# Fitting an antibody to a plant MATH domain

An arginine in a loop is the most distinctive residue of this site, with two tyrosines, a proline and several glutamates nearby. The target is a MATH domain-containing protein from flowering plants (Mesangiospermae), and the binder is an antibody Fv. All structures and binding effects described here are predicted by a model, and none is an experimental result.

Target sequence: MSDSKVETISRLAQWRIDNFGPCTYRRSESFKVGLWNWHLSIEKNRYLYVRLFPEPGRVLKDQFPIAKFVVRVSNVGVNRRNYVSPVHERLLRTNEDFVWPVESNFQGRFIIDVEFLDLKLCPLNVSTYRESHVSVPFNAVGFTV

Starting antibody: VH: DVQLQESGPSLVKPSQTLSLTCSVTGDSITSNDWSWIRKFPGNRLEYMGYVKKDGDTYYNPSLKSRISITRDTSKNQYYLDLNSVTTEDTATYYCANDSLVYWGQGTLVTVSA VL: DIVLTQSPATLSVTPGNSVSLSCRASQSISIALHWYQQKSHESPRLLIKFATRSVSGIPSRFSGSGSGTDFTLSINSVETEDFGMYFCQQPKVDPLTFGGGTKLEIK

Computed backbone of the complex, before any changes:
């Protein structure tokens, strides 16, 4: 079974990691929340670095998400450990706009959760700041700006 | 409170093996990863390597196969061995935890004939 | 190896003034950059972790900024106890590396 899939329900996304150890890097398959396809990635070199970013590729319009979210890393099993990020709110364009170093040793099997609290976009033709941000529903089928 | 203390000779002759001990208190040596770092005259710092809680090691390639880091869990100590030293190995040697937050006081080792 | 280049090599400052110390990485290290202070005859002391994150017990006059390849340590209103060596250190890629240091000295 591939551990690259992210399961989503509305504002919640969960990536189950089955066997992280031989490799120091893994990127999830894309998952849709709001208007965007997203990836999570993990990179281990002393610390576990968690990234959340919109899928790089064919975006015909430069409409990047402004996302408010929390990330959680937890182990699986009896002695549960949870590491929860602060609430983040930021413009996410590349895989370098959100990087969260987890200062605990996670190996093997664990879970990464993302809870989206708000999604917005700034339309391409905006000349005025902030008041032009448009809220985007987490299930955005048929949503247009 | 985690405390680390280096011990060993302050003078080593060229071509010999430099051997240092780090004594750890306030934490079990098997619960963490542990490092060696050295500072040369002129304030250049070099990360030498670490031993992991599972016993695996990492060594800086600049030290090639001259370095060995080992531990004795019954004594709560870990060790640095640096073979075939030259005067260029004269430095202050530090032990530290993995995150490099807790450091020993450092011990100056001079390599001289 | 990732090379960290610190500038200036020496920075002379009158106590009470503010300073900025620079560290540049030879390739992107994202936010993986720590700052250390080392005074004479002391061990290095962690000041800032992950480029911007504060460390418990460190005075608030120390702050960090930057990401990618360019990083800055700022000291607002330098005090006499702040004089000494400052090192940046990258914890992302083995072997871990340090910058060459900036000496902060009284003007």

Numbering runs sequentially along each chain rather than by an antibody convention, and binder residues are marked heavy or light.

At the start, target Arg46 forms salt bridges with heavy Asp98 and light Asp94, hydrogen-bonds to heavy Tyr47, and rests against heavy Tyr50 and light Leu96. Light Phe50 lies across target Tyr47, Tyr49, Pro101 and Glu103, while light Lys49 and Arg53 pair with that glutamate. Each mutant is made from the best design so far, called the parent, and compared with it.

## 1. Heavy Tyr50Ser + Asp98Glu

Heavy Tyr50Ser + Asp98Glu comes out about level with the parent in the prediction. Serine gives up the ring's contact with target Arg46. Glutamate keeps the salt bridge to that arginine but loses the aspartate's packing and backbone hydrogen bond. The contacts do not explain why these losses cost so little. Neither swap is kept.

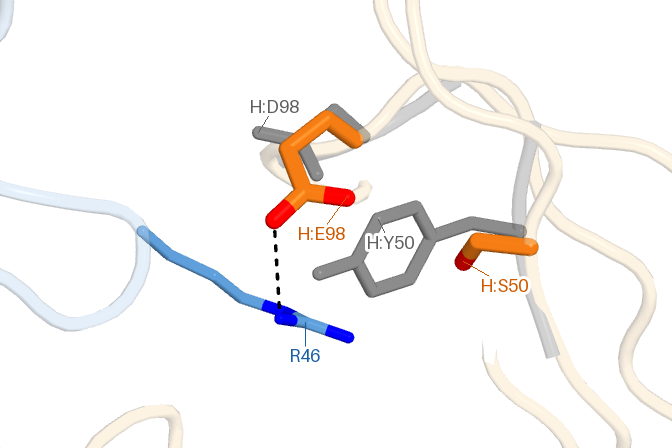
Heavy Tyr50Ser + Asp98Glu beside target Arg46, with old side chains gray, new ones orange and target residues blue. Throughout, dashed lines are the polar contacts of just the one model drawn; the text goes by what most predictions agree on, which may be fewer bonds.

## 2. Light Lys92Arg + Leu96Thr

For light Lys92Arg + Leu96Thr, the predicted effect is negative. In the parent, the lysine pairs with target Glu43 and bonds through its backbone to target Asn45, while the leucine lies against target Arg46. The mutant cannot be placed reliably on the target, so its contacts are unknown and neither swap can be singled out. The parent stays.

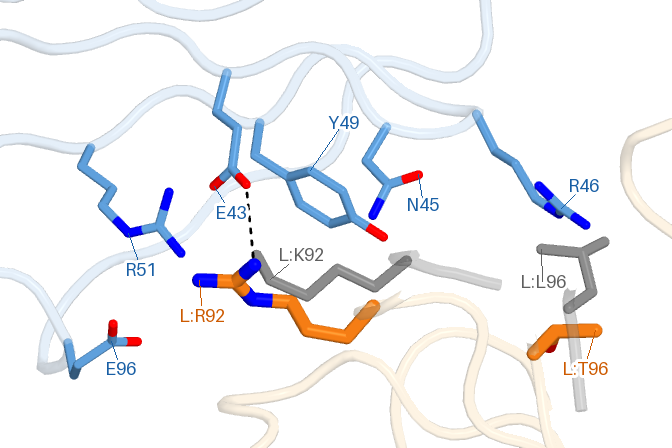
Light Lys92Arg + Leu96Thr with target Glu43, Asn45, Arg46 and Arg51.

## 3. Light Ser30Tyr + Ala32Met

The prediction puts light Ser30Tyr + Ala32Met behind the parent. The original serine hydrogen-bonds to target Glu96, and the alanine sits against target Tyr49. Enlarging both may crowd this edge of the interface, but the modelled arrangement is too uncertain to confirm it. Both swaps are dropped.

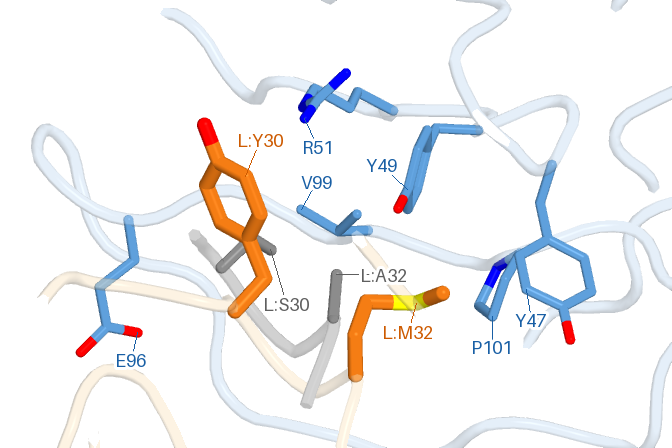
Light Ser30Tyr + Ala32Met near target Tyr49, Arg51, Glu96 and Val99.

## 4. Heavy Ser99Lys + Val101Glu

Heavy Ser99Lys + Val101Glu comes out far ahead in the prediction. Where serine only grazes target Tyr47, lysine lies along target Arg46 and Tyr47 and donates a hydrogen bond to the backbone of target Glu103. The new glutamate replaces a valine with no lasting contact and sits near the like charge of that same Glu103.

The light chain adjusts too: its Arg53 gains a bond to the backbone of target Pro101 and its Lys92 pairs with target Glu96, while its Ser30, Ile31 and Pro91 lose contacts. Lysine's reach is a plausible source of the gain, though this mutant cannot separate the swaps. Both pass into the new parent.

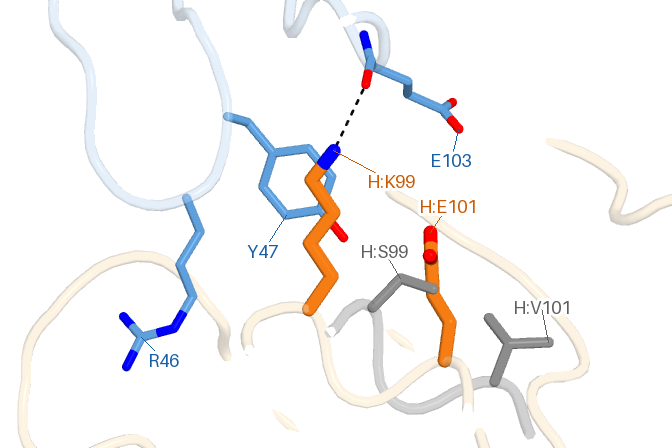
Heavy Ser99Lys + Val101Glu with target Arg46, Tyr47 and Glu103.

## 5. Light Arg53Met

With light Arg53Met, the predicted effect is roughly neutral. Methionine only brushes target Pro101 and Glu103, losing arginine's hydrogen bond and salt bridge there. Light Ser30, Ile31 and Pro91 regain their contacts, which may compensate. The parent keeps its arginine.

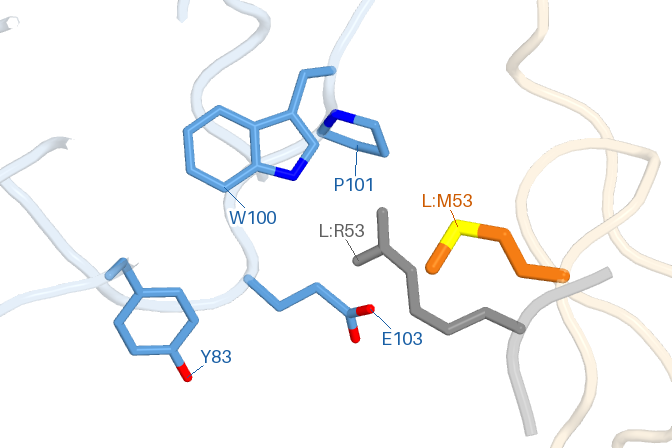
Light Arg53Met near target Tyr83, Trp100, Pro101 and Glu103.

## 6. Light Asp94Tyr

Light Asp94Tyr falls behind in the prediction. Tyrosine touches target Arg46 and hydrogen-bonds to it, but cannot supply aspartate's charge. Heavy Asp98 picks up a salt bridge to the arginine, while heavy Tyr47 and Tyr50 lose hold of it. A small acid appears to suit this side of the pocket better than a bulky ring, and aspartate stays.

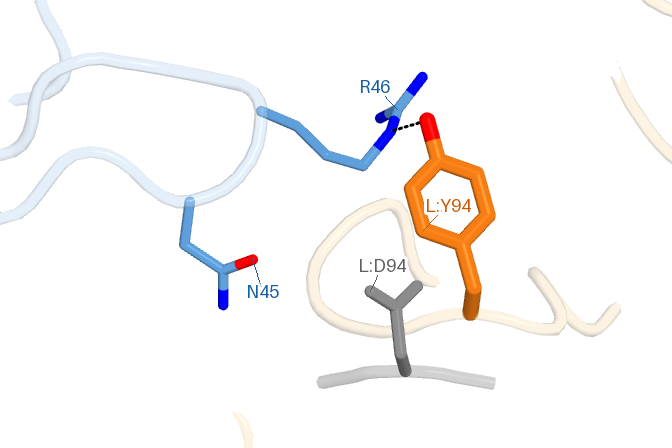
Light Asp94Tyr beside target Asn45 and Arg46.

## 7. Heavy Ser31Asp + Lys99Thr

The predicted effect of heavy Ser31Asp + Lys99Thr is negative. Heavy position 31 has no persistent contact with either side chain. Threonine still meets target Tyr47, but lacks lysine's contacts with target Arg46 and the Glu103 backbone. That loss is the likelier cause, although the pair alone cannot establish it. The parent is unchanged.

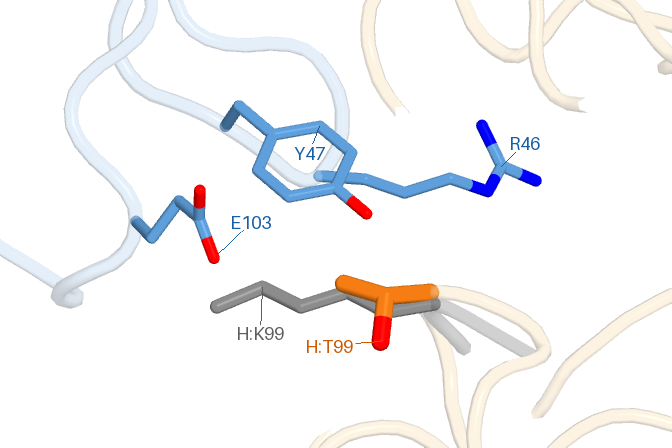
Heavy Lys99Thr with target Arg46, Tyr47 and Glu103.

## 8. Light Arg53Ile

Light Arg53Ile leaves the prediction essentially unchanged and is not adopted. Isoleucine makes no lasting contact with the target, and the same light-chain contacts return as with methionine. Both results suggest that this arginine's salt bridge is dispensable, perhaps because light Lys49 also pairs with target Glu103.

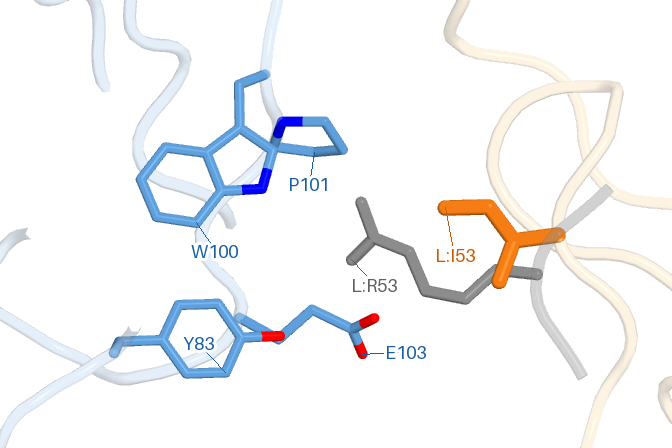
Light Arg53Ile near target Tyr83, Trp100, Pro101 and Glu103.

## 9. Heavy Lys99Thr

On its own, heavy Lys99Thr comes out behind in the prediction. Contact with target Tyr47 again survives, while the packing against target Arg46 and the bond to the Glu103 backbone disappear. Here the loss belongs to a single swap. Threonine is probably too short to do what lysine does with its long hydrocarbon stem and terminal amine, and lysine is retained.

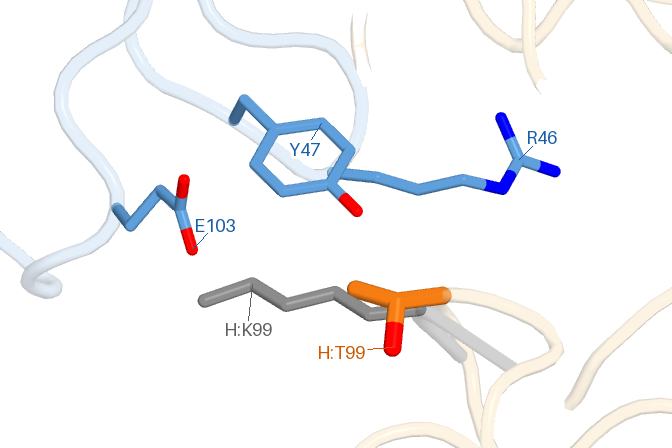
Target Arg46, Tyr47 and Glu103 around heavy Lys99Thr.

## 10. Light Phe50Trp + Asp94Pro

For light Phe50Trp + Asp94Pro, the predicted effect is strongly negative. No dependable arrangement of the complex emerges, so any explanation is tentative. Tryptophan may be too large for phenylalanine's place against target Tyr47, Tyr49 and Pro101. Proline removes a charge partner of target Arg46 and could also distort the binder's loop. Neither swap goes forward.

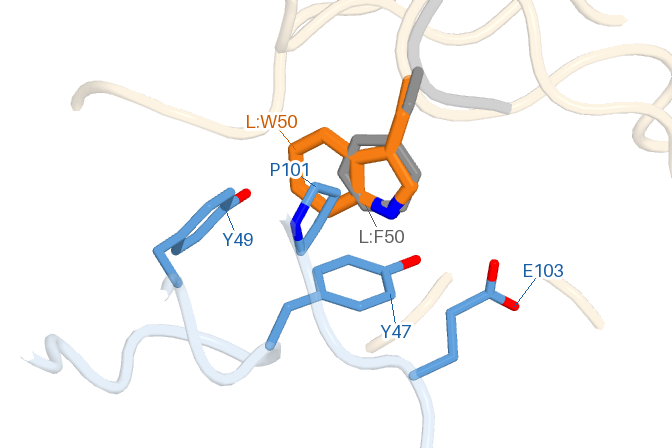
Light Phe50Trp, laid onto the parent's pose, with target Tyr47, Tyr49, Pro101 and Glu103.

## 11. Light Leu96Trp

The prediction places light Leu96Trp about even with the parent. Tryptophan preserves leucine's contact with target Arg46 and also reaches target Tyr47. Light Ser30, Ile31 and Ala32 gain contacts, while light Lys92 loses its salt bridge to target Glu96. There seems to be room for a larger hydrophobic group but no clear reward, so leucine remains.

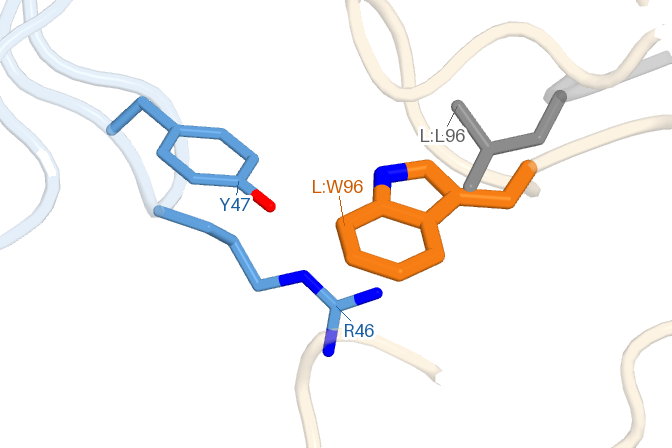
Light Leu96Trp beside target Arg46 and Tyr47.

## 12. Heavy Asp98Asn

Heavy Asp98Asn has a positive predicted effect. In this parent, the aspartate holds target Arg46 only through a backbone hydrogen bond, without the salt bridge seen at the start. Asparagine keeps that bond and adds packing and a side-chain hydrogen bond. With light Asp94 already supplying a countercharge, a neutral amide may settle against the arginine more easily than another acid. This mutant becomes the parent.

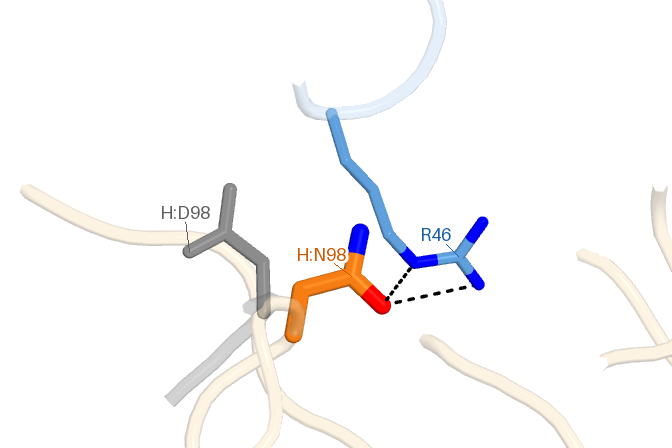
Heavy Asp98Asn beside target Arg46.

## 13. Light Leu96Glu

Light Leu96Glu comes out far behind in the prediction. Glutamate still lies against target Arg46 and even adds a salt bridge to it. However, heavy Asn98 loses its backbone bond to that arginine, heavy Lys99 loses its packing there, and light Lys92 parts from target Glu96. The new ion pair probably cannot repay the disturbed neighbours and the cost of stripping water from a carboxylate. Leucine is kept.

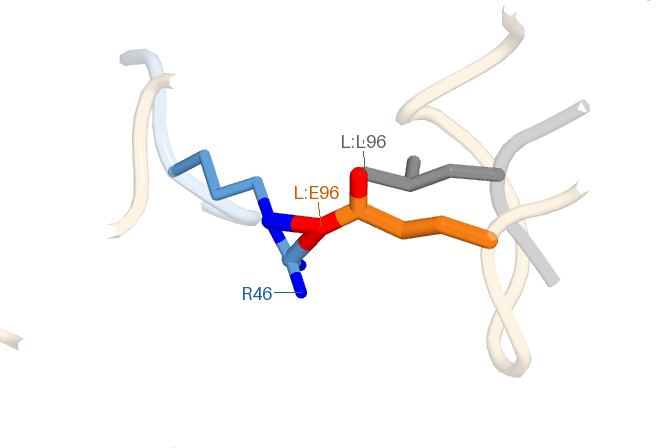
Light Leu96Glu beside target Arg46.

## 14. Heavy Asn32Asp + light Ala32Arg

Together, heavy Asn32Asp + light Ala32Arg come out ahead in the prediction. Alanine hardly reaches target Tyr49, whereas arginine lies against the ring and pairs with target Glu96, despite the nearby positive charge of target Arg51. Light Lys92 no longer sits close to Arg51, light Phe50 gains contact with target Tyr49, and heavy Glu101 replaces light His34 in bonding to target Tyr47.

Heavy position 32 has no stable contact before or after. The arginine thus offers the more visible explanation, but its share is not isolated. Both swaps are carried forward.

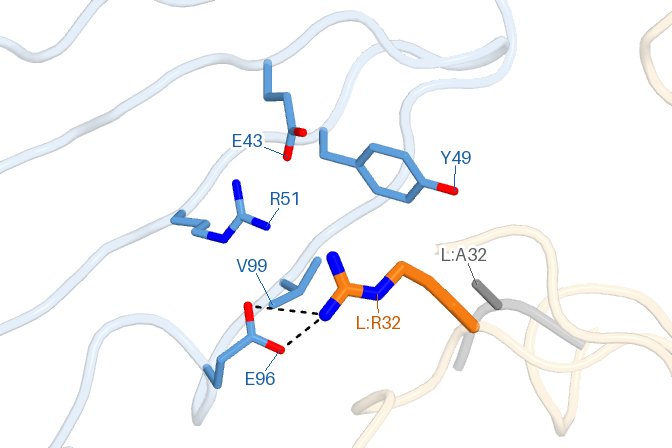
Light Ala32Arg among target Glu43, Tyr49, Arg51, Glu96 and Val99.

## 15. Heavy Tyr50Leu + Asn98Asp

With heavy Tyr50Leu + Asn98Asp, the predicted effect is negative. Leucine only skims target Arg46, and aspartate keeps the packing and backbone bond there but lacks asparagine's side-chain hydrogen bond. Light Arg32 also switches from target Glu96 to Glu43. The result agrees with the earlier preference for asparagine, although losing the ring may contribute. The parent stands.

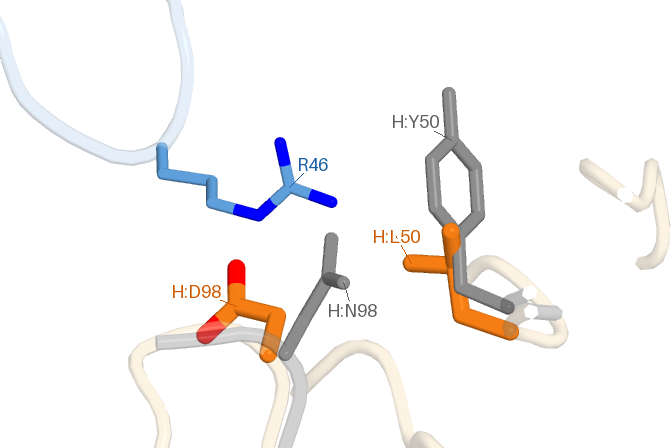
Heavy Tyr50Leu + Asn98Asp beside target Arg46.

## What the target asks of a binder

The best design is mutant 14, which comes out far ahead of the start in the prediction and has a confidently modelled interface. It carries heavy Asn32Asp + Asp98Asn + Ser99Lys + Val101Glu and light Ala32Arg.

Final antibody: VH: DVQLQESGPSLVKPSQTLSLTCSVTGDSITSDDWSWIRKFPGNRLEYMGYVKKDGDTYYNPSLKSRISITRDTSKNQYYLDLNSVTTEDTATYYCANNKLEYWGQGTLVTVSA VL: DIVLTQSPATLSVTPGNSVSLSCRASQSISIRLHWYQQKSHESPRLLIKFATRSVSGIPSRFSGSGSGTDFTLSINSVETEDFGMYFCQQPKVDPLTFGGGTKLEIK

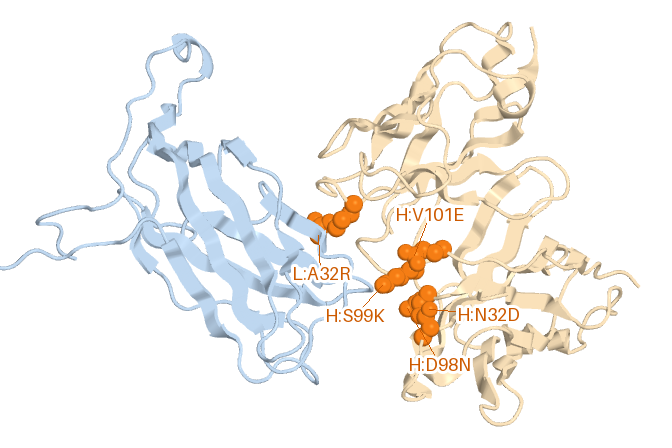
The final complex, with the target pale blue, the binder pale orange and side chains that differ from the start as orange spheres.

The predictions favor surrounding target Arg46 with mixed chemistry: a small acid at light 94, a neutral amide at heavy 98, a hydrophobic side chain at light 96, and a long lysine at heavy 99 that also meets target Tyr47. Heavy Tyr47 and Tyr50 complete the pocket, though one paired swap removes the latter at no evident cost.

Beside that pocket, the favored design spreads light Phe50 over the target's tyrosines and Pro101, and pairs light Lys49 with target Glu103. Light Arg32 spans target Tyr49 and Glu96, with support only from a paired swap. Light 53 tolerates uncharged replacements.

The predictions disfavor an acid at light 96, tyrosine at light 94 and shortening heavy 99 to threonine. They also disfavor the light-chain pairs Ser30Tyr + Ala32Met, Lys92Arg + Leu96Thr and Phe50Trp + Asp94Pro, without showing which member is responsible. At this site, an added salt bridge is best judged by what happens to the contacts around it.